The target is a choice-of-anchor D domain-containing protein from Candidatus Binatus sp.

Target sequence: MTPTATPTATTVPVALKVSPHAAKLGKVVLGNDAVGKPKKITIANKSKTTPVTFSSIVASGDFAMVNGCGATLEPKSKCSVSISFKPTTLGARDGTLTIRSNADNSPSSVSLSGIGTQPKK

Starting nanobody (VHH), numbered sequentially along the chain: QVQLQESGGGLVQAGGSLRLSCAASGSTSSIFGMGWYRQAPGKQRELLASIFSSGDTDYADSVKDRFTISRDNAKNTVYLQINSLKPEDTAVYYCNSVTWKTASSTEQYWGQGTQVTVSS

Predicted starting complex, target first:
Amino acid sequence: MTPTATPTATTVPVALKVSPHAAKLGKVVLGNDAVGKPKKITIANKSKTTPVTFSSIVASGDFAMVNGCGATLEPKSKCSVSISFKPTTLGARDGTLTIRSNADNSPSSVSLSGIGTQPKK
Amino acid sequence: QVQLQESGGGLVQAGGSLRLSCAASGSTSSIFGMGWYRQAPGKQRELLASIFSSGDTDYADSVKDRFTISRDNAKNTVYLQINSLKPEDTAVYYCNSVTWKTASSTEQYWGQGTQVTVSS
Repeated sequence: MTPTATPTATTVPVALKVSPHAAKLGKVVLGNDAVGKPKKITIANKSKTTPVTFSSIVASGDFAMVNGCGATLEPKSKCSVSISFKPTTLGARDGTLTIRSNADNSPSSVSLSGIGTQPKK
Repeated sequence: QVQLQESGGGLVQAGGSLRLSCAASGSTSSIFGMGWYRQAPGKQRELLASIFSSGDTDYADSVKDRFTISRDNAKNTVYLQINSLKPEDTAVYYCNSVTWKTASSTEQYWGQGTQVTVSS
């Protein structure tokens, strides 16, 4: 491990690839216990040698996640999170999935959107 | 609030199959997703398969051609069919549920696990 100096060799930085960069969760009725189709966000460790350690993976706003990633993501491996939308108000709702780690390009973010609709009575 | 009970594990020869069951009880109406994880000694727990209240499923790449998740809504039970088993599949298999606590908050519940041992 080189503590302070940047070598001249062509080394690939420790980077996560997160796709997609935006997820649209569609229309969901307010107060519904069933949410719309979940959206999958794929997180890939592009390093050939260095594990990525996550410090947090958090969805904000009216969005929540099922986390399929462990505490670490091995080199050249990938994991995914599934995002669900449960609106608290009518109309357009926005949120962000934020992925913090020891990767050189941390934090990574994914914009999240959906539309809350009125319950039928 | 949710209790999960796994069953169906055991000893099986390589190439064999098992069906794991996870029965959910308690406050099950707020569950929006259930899944199967496994953990072998010295390894981190890994997500294998998920099934959502929408009916959608998702699989880890390592198992997607051999494992199938399904659900019987009347019984509040989720199954994992695990085929073409290899010694590397030896692990404790855990059921998990995710429930909405609030619009932006969830809570997870875990079963106690069921051991799957695959002999060579």

All structures and binding effects described here are computed rather than measured.

We begin with F52Y, in the binder's CDR2, and its predicted association with the target is strongly disfavored relative to the starting design, our template. F52 rests against the target's P38, V66 and S82, whereas the mutant cannot be placed reliably on the target. Tyrosine adds only a hydroxyl, so we infer that this site lacks either the room for it or a hydrogen-bond partner. We keep F52.

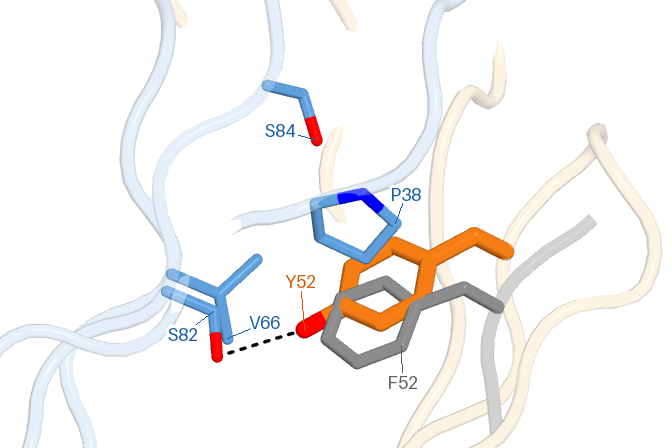
F52Y beside target P38, V66, S82 and S84, with the old side chain in gray, the new one in orange and target residues in blue. The close-ups each come from a single predicted structure, whose polar contacts are dashed; the text goes by what most predictions agree on, which may be fewer bonds.

Mutant S54L, also in CDR2, is predicted to lower affinity. S54 only grazes the target loop at V35, G36 and P38, and with leucine there is no dependable model of the complex. A bulky, branched side chain may fit poorly so near the loop, though such light contacts do not settle the cause.

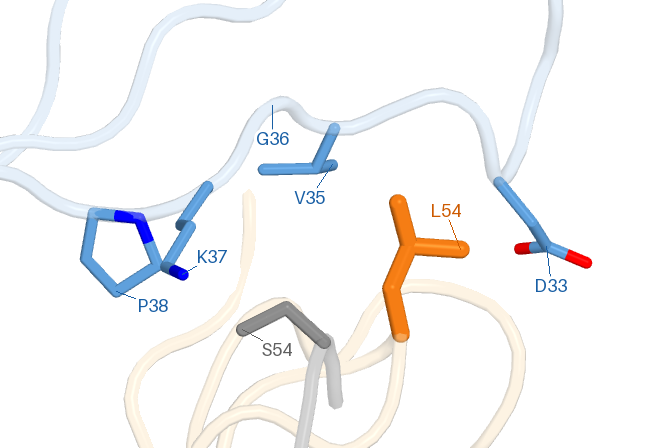
S54L beside target D33, V35, G36, K37 and P38.

Now combine S54Y with the CDR3 mutations T102G and T106S: the model says the interface is greatly weakened. In the template, S54 skims the target loop, T102 has no lasting contact and T106 lies against the target's A64. The mutant has no well-defined binding mode. Added bulk, a more flexible CDR3 and a lost methyl group could each contribute, and we cannot separate them.

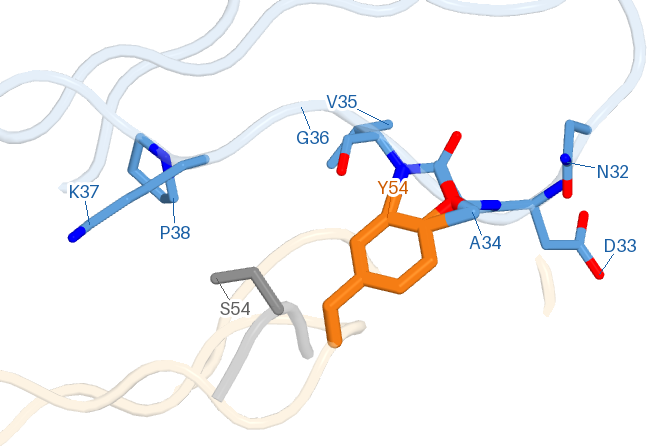
S54Y beside the target stretch from N32 to P38.

Introduced into the template, F32Y, F52T and D56A produce a large predicted loss in binding. F32, in CDR1, normally covers target V66 and S84, F52 covers target P38, V66 and S82, and D56 forms a salt bridge with target K37. The mutant's position is uncertain, but the chemistry suggests several costs: threonine cannot fill the space of a ring, and alanine has no charge to offer a lysine.

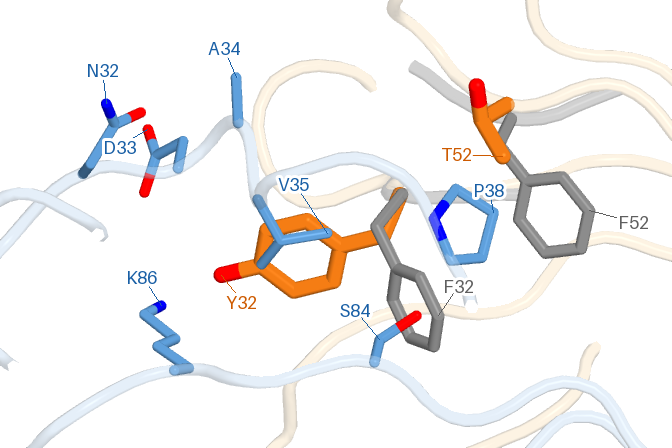
F32Y and F52T, laid onto the template's pose, with target residues including V35, P38, S84 and K86.

Set against the template, the CDR3 mutant V98Y is computed to be superior in binding. Valine scarcely reaches the target's V66, while tyrosine lies against it. The likely gain is that a longer, flat side chain buries more of this nonpolar strand residue. V98Y is carried forward into the template.

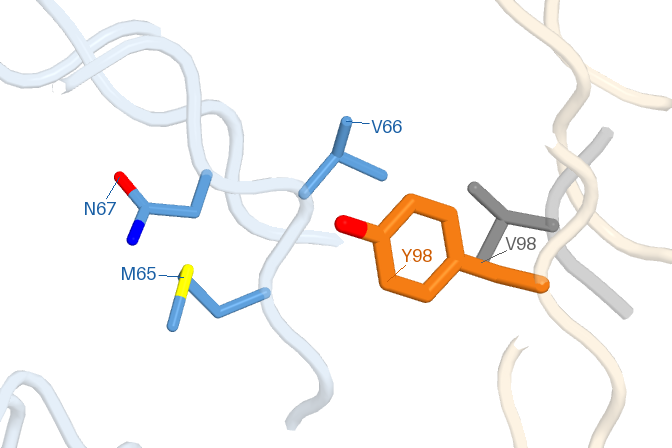
V98Y beside target M65, V66 and N67.

From this new template we build F52L, Y98Q and S104E together, and the mutant is predicted to be much the weaker binder. It gives up two rings that both meet target V66, and puts a charge where S104 brushes target G61, next to the target's acidic D62. No reliable complex emerges. Lost aromatic surface and charge repulsion are both plausible, and neither is isolated.

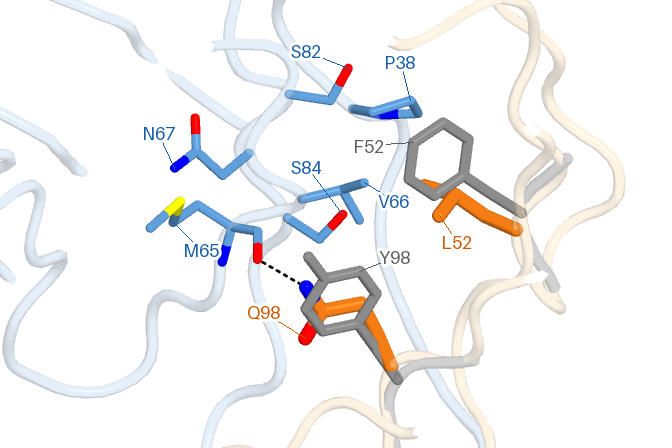
F52L and Y98Q beside target P38, M65, V66, N67, S82 and S84.

For the binder carrying S54N alone, predicted association is strongly disfavored relative to the template. Serine has only glancing contact with target V35, G36 and P38, yet asparagine leaves the binder without a trustworthy placement. The contacts do not explain so large an effect from a modest polar substitution. The template is unchanged.

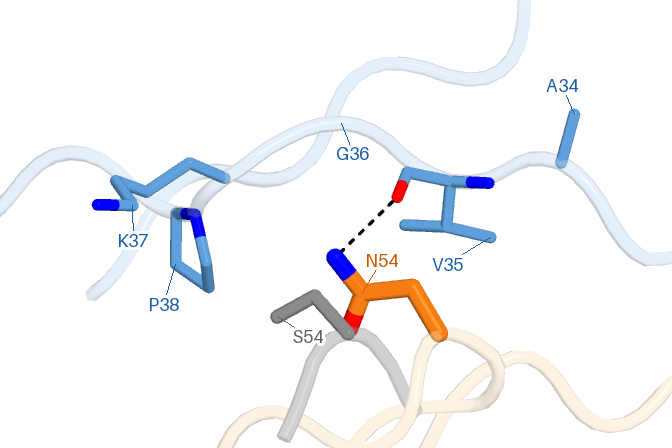
S54N beside target A34, V35, G36, K37 and P38.

The CDR1 mutant S29Y is predicted to roughly preserve affinity. Serine just reaches the target's D33, and tyrosine instead leans on the target's N32. Notice that a new contact need not be a gain: at the rim of an interface, a ring may bury too little surface to pay for being held still. We keep S29.

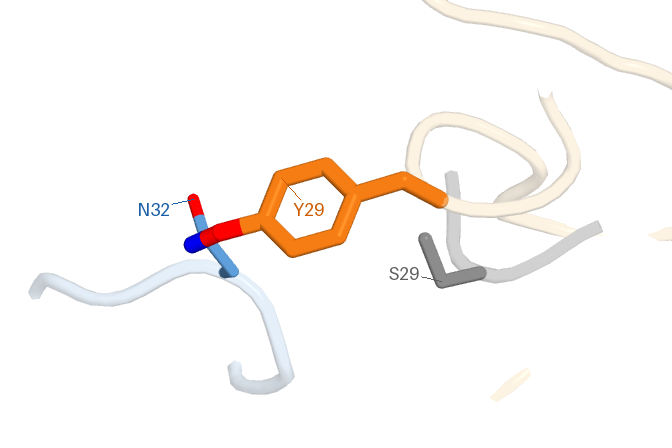
S29Y beside target N32.

With F32G, S50I and D56E together, the model says the interface is severely weakened. In the template, F32 spans target A64, V66 and S84, S50 in CDR2 lies at the edge of target V66, and D56 pairs with target K37 while touching P38. The mutant cannot be positioned with confidence. Glycine removes a ring, isoleucine adds bulk and glutamate moves a charge outward, any of which could spoil the fit.

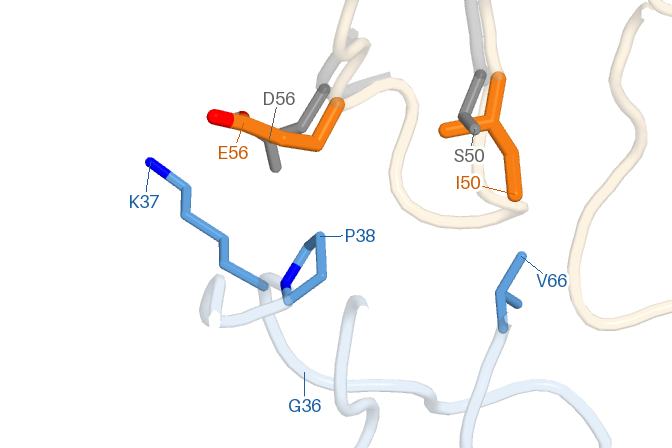
D56E and S50I beside target G36, K37, P38 and V66.

Introduced on its own, F32S produces a large predicted loss in binding. The phenyl ring that covered target A64, V66 and S84 becomes a small polar group, and no convincing bound arrangement remains. Here we can assign the effect to one position. The short side chains of these target strands probably form a shallow surface that needs a broad nonpolar partner.

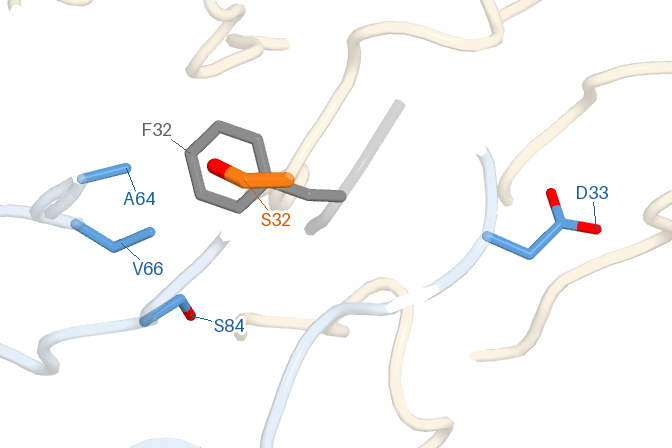
F32S beside target D33, A64, V66 and S84.

When the CDR2 mutant S53I is set against the template, its computed binding is about the same. Serine brushes the target's D33, and isoleucine brushes both D33 and A34. The added hydrocarbon apparently finds nowhere to bury itself, and the mutation is not carried forward.

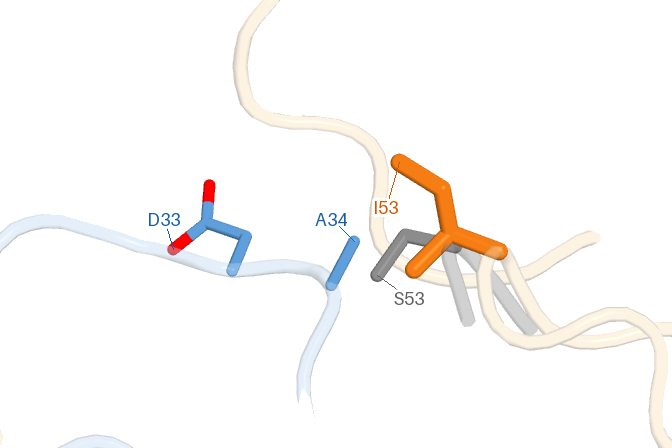
S53I beside target D33 and A34.

Built from the template, the mutant with F32M, S53M and W100R is expected to be a far weaker binder. F32 normally covers the target strands, S53 hardly meets the target, and W100 in CDR3 lies against target A64 and K86. The mutant has no settled placement. Flexible methionine may be a poor substitute for a ring, and arginine would bring a positive charge near the target's lysine, but these remain inferences.

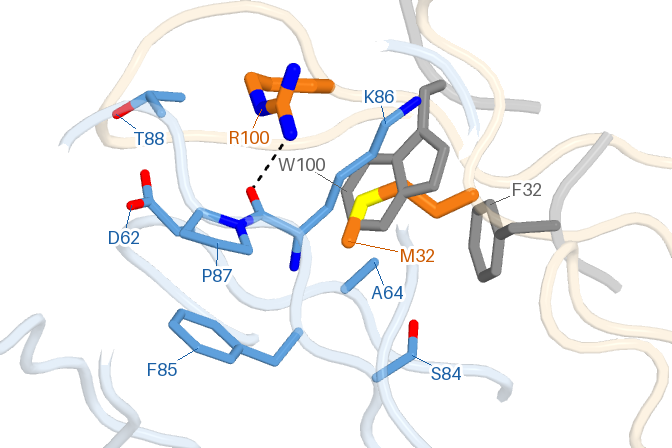
F32M and W100R with target residues including D62, A64, S84, K86 and T88.

For the binder carrying I31V, in CDR1, predicted association is on par with the template. Neither side chain keeps a contact with the target, so trimming a methyl group seems to matter little, even next door to the binder's sensitive F32. We keep I31.

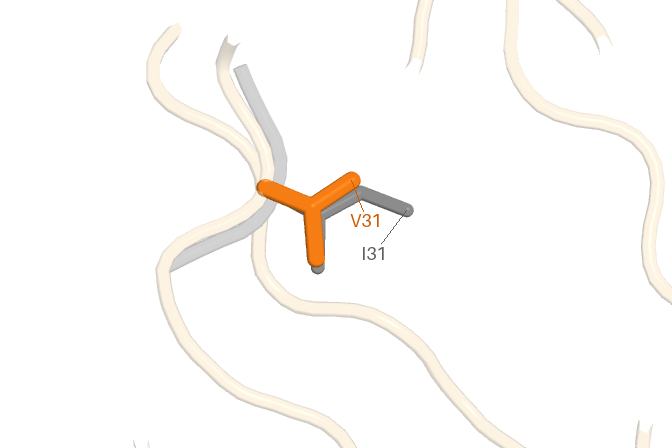
I31V, with no target residue close enough to be drawn.

The mutant combining G33F in CDR1, S54N in CDR2 and S105R in CDR3 is predicted to enhance affinity greatly. The binder's G33 had no stable contact, but F33 sits against target V66. N54 still only skims the target loop, now including K37, and position 105 makes no lasting contact before or after. Elsewhere, Y98 gains a hydrogen bond to the backbone of target N67, while F52 no longer lies against target V66, nor D56 against target K37, although that salt bridge survives.

The new ring is a tempting explanation, but no mutant isolates it. Recall also that S54N alone was strongly disfavored: the effect of a mutation can depend on its company. All three mutations enter the template.

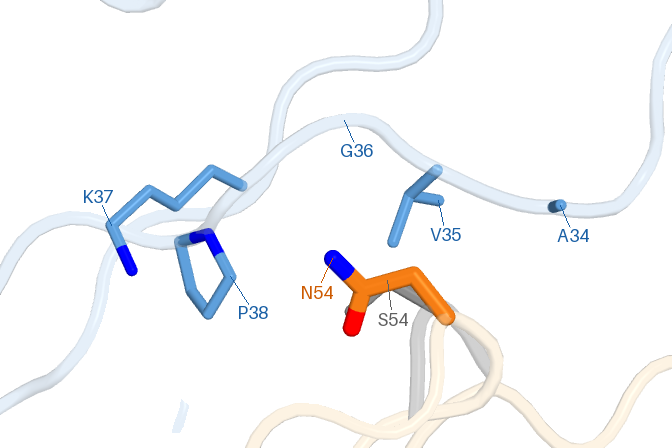
S54N beside the target loop residues A34, V35, G36, K37 and P38.

Take F33L, N54Y and Y98F together, and the model says the interface is much weaker than in the updated template. F33 and Y98 both meet target V66 there, and N54 lightly touches the target loop. Leucine offers less flat surface, tyrosine may crowd the loop, and phenylalanine lacks the hydroxyl that presumably bonds to the backbone of target N67. The mutant yields no reliable complex, and we cannot apportion the loss.

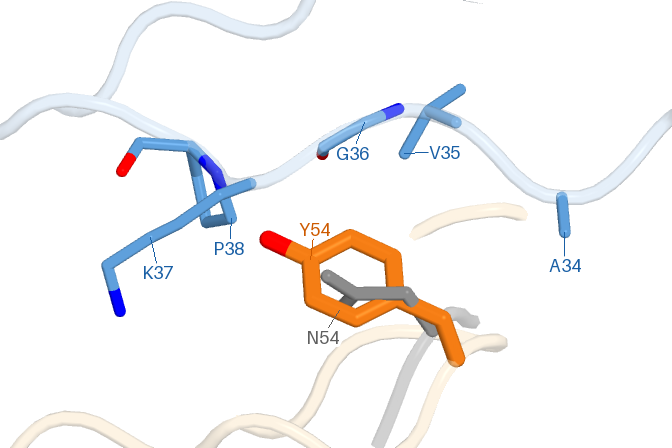
N54Y, laid onto the template's pose, beside target A34, V35, G36, K37 and P38.

Introduced into the template, the CDR3 mutations Y98N, W100Y and S104N produce a predicted loss in binding. N98 still meets target V66 but loses the hydrogen bond to the backbone of N67. Y100 retains the tryptophan's partners, target V35, A64 and K86, while N104 adds only faint contacts with target D62 and T88 to the existing one with G61. The missing bond and the smaller side chains at 98 and 100 may account for the decline.

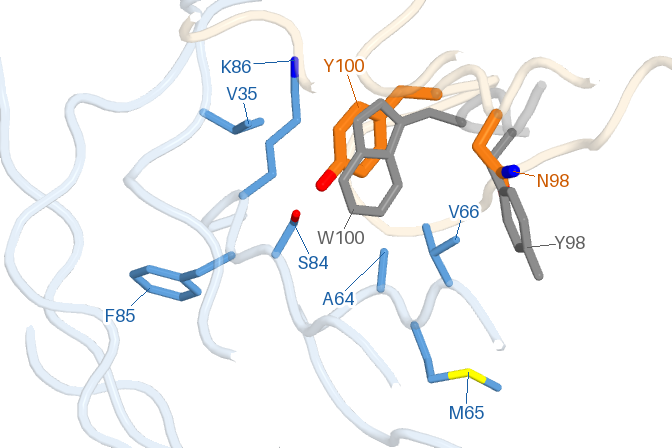
W100Y and Y98N with target residues including V35, A64, V66 and K86.

Set against the template, the mutant with F32Y, Y98W and T106S is computed to be far inferior in binding. Y32 gains a hydrogen bond to the backbone of target M65 and stays on A64, but leaves V66 and S84. W98 keeps target V66 without the bond to N67, and S106 loses a slight contact with target A64. A new hydrogen bond, it seems, need not repay the contacts lost alongside it.

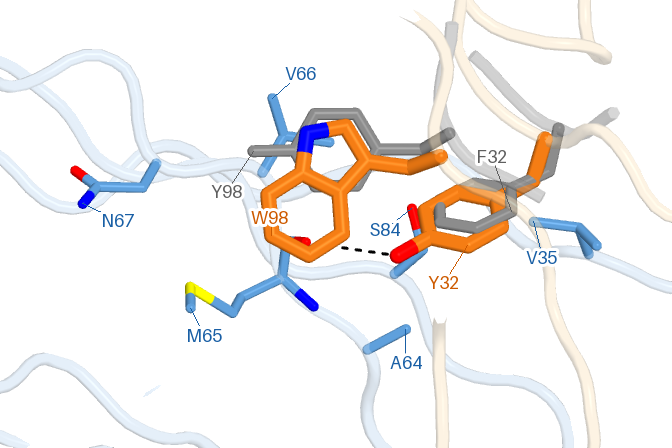
F32Y and Y98W beside target V35, A64, M65, V66, N67 and S84.

Built from the template, the mutant with F32I, F33Y and F52L is predicted to be much the weaker binder. The template's F32 and F33 share target V66, and F52 covers target P38 and S82; the mutant finds no dependable position. Two rings become branched aliphatic groups and the third gains a hydroxyl. Shape may matter here as well as hydrophobicity, though no single mutation can be blamed.

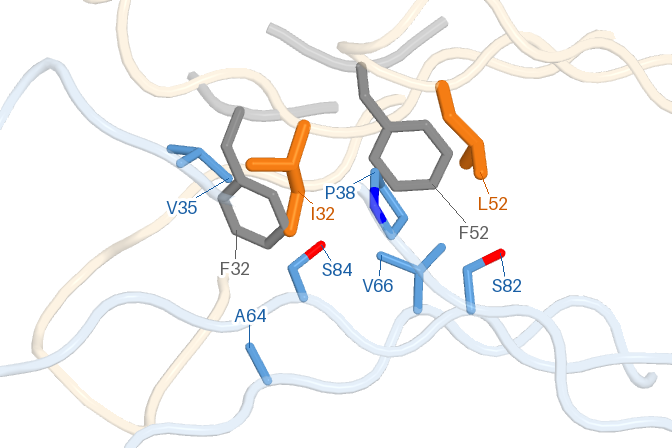
F32I and F52L beside target V35, P38, A64, V66, S82 and S84.

The best design overall carries G33F, S54N, V98Y and S105R. It is predicted to bind far better than the starting nanobody, and its interface is modelled with confidence.

Final sequence: QVQLQESGGGLVQAGGSLRLSCAASGSTSSIFFMGWYRQAPGKQRELLASIFSNGDTDYADSVKDRFTISRDNAKNTVYLQINSLKPEDTAVYYCNSYTWKTASRTEQYWGQGTQVTVSS

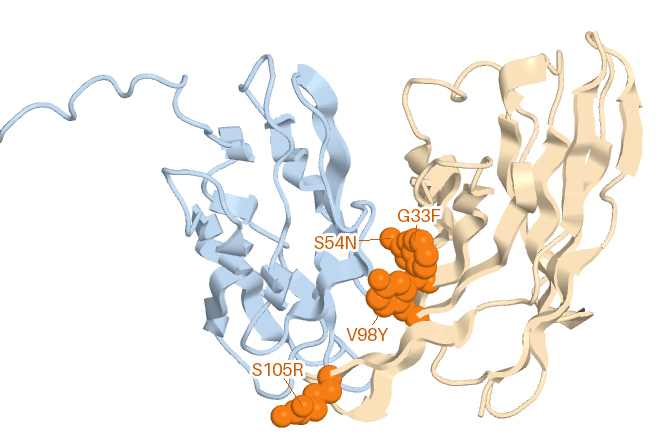
The whole final complex, with the target in pale blue, the binder in pale orange and the side chains that differ from the start as orange spheres.

What does this target want from a binder? The predictions favor a cluster of aromatic rings around the target's V66, supplied by the binder's F32, F33 and Y98. Single mutations support phenylalanine over serine at 32 and tyrosine over valine at 98, where Y98 also bonds to the backbone of target N67 in the final design. F33 is supported only as part of a combination. Flanking this cluster, the predictions favor phenylalanine at 52, against target P38 and S82, and retain tryptophan at 100, against target V35, A64 and K86.

Polar contacts surround the rings. The binder's acidic D56 and D58 pair with target K37 and K40. In the framework, Y37 bonds to the backbone of target N67, Q44 bonds to target A71 and T72, and L47 rests on target G68. Of these binder residues, only D56 is ever mutated, and never alone, so their value is inferred from the modelled structure.

The predictions argue against shrinking the central rings, adding a hydroxyl at 52, or placing bulky residues at 54, where even asparagine is accepted only alongside G33F and S105R. The single mutations tried at 29, 31 and 53 make little difference. The favored binder covers the target's small strand residues with well-fitted rings while keeping the surrounding salt bridges and backbone hydrogen bonds.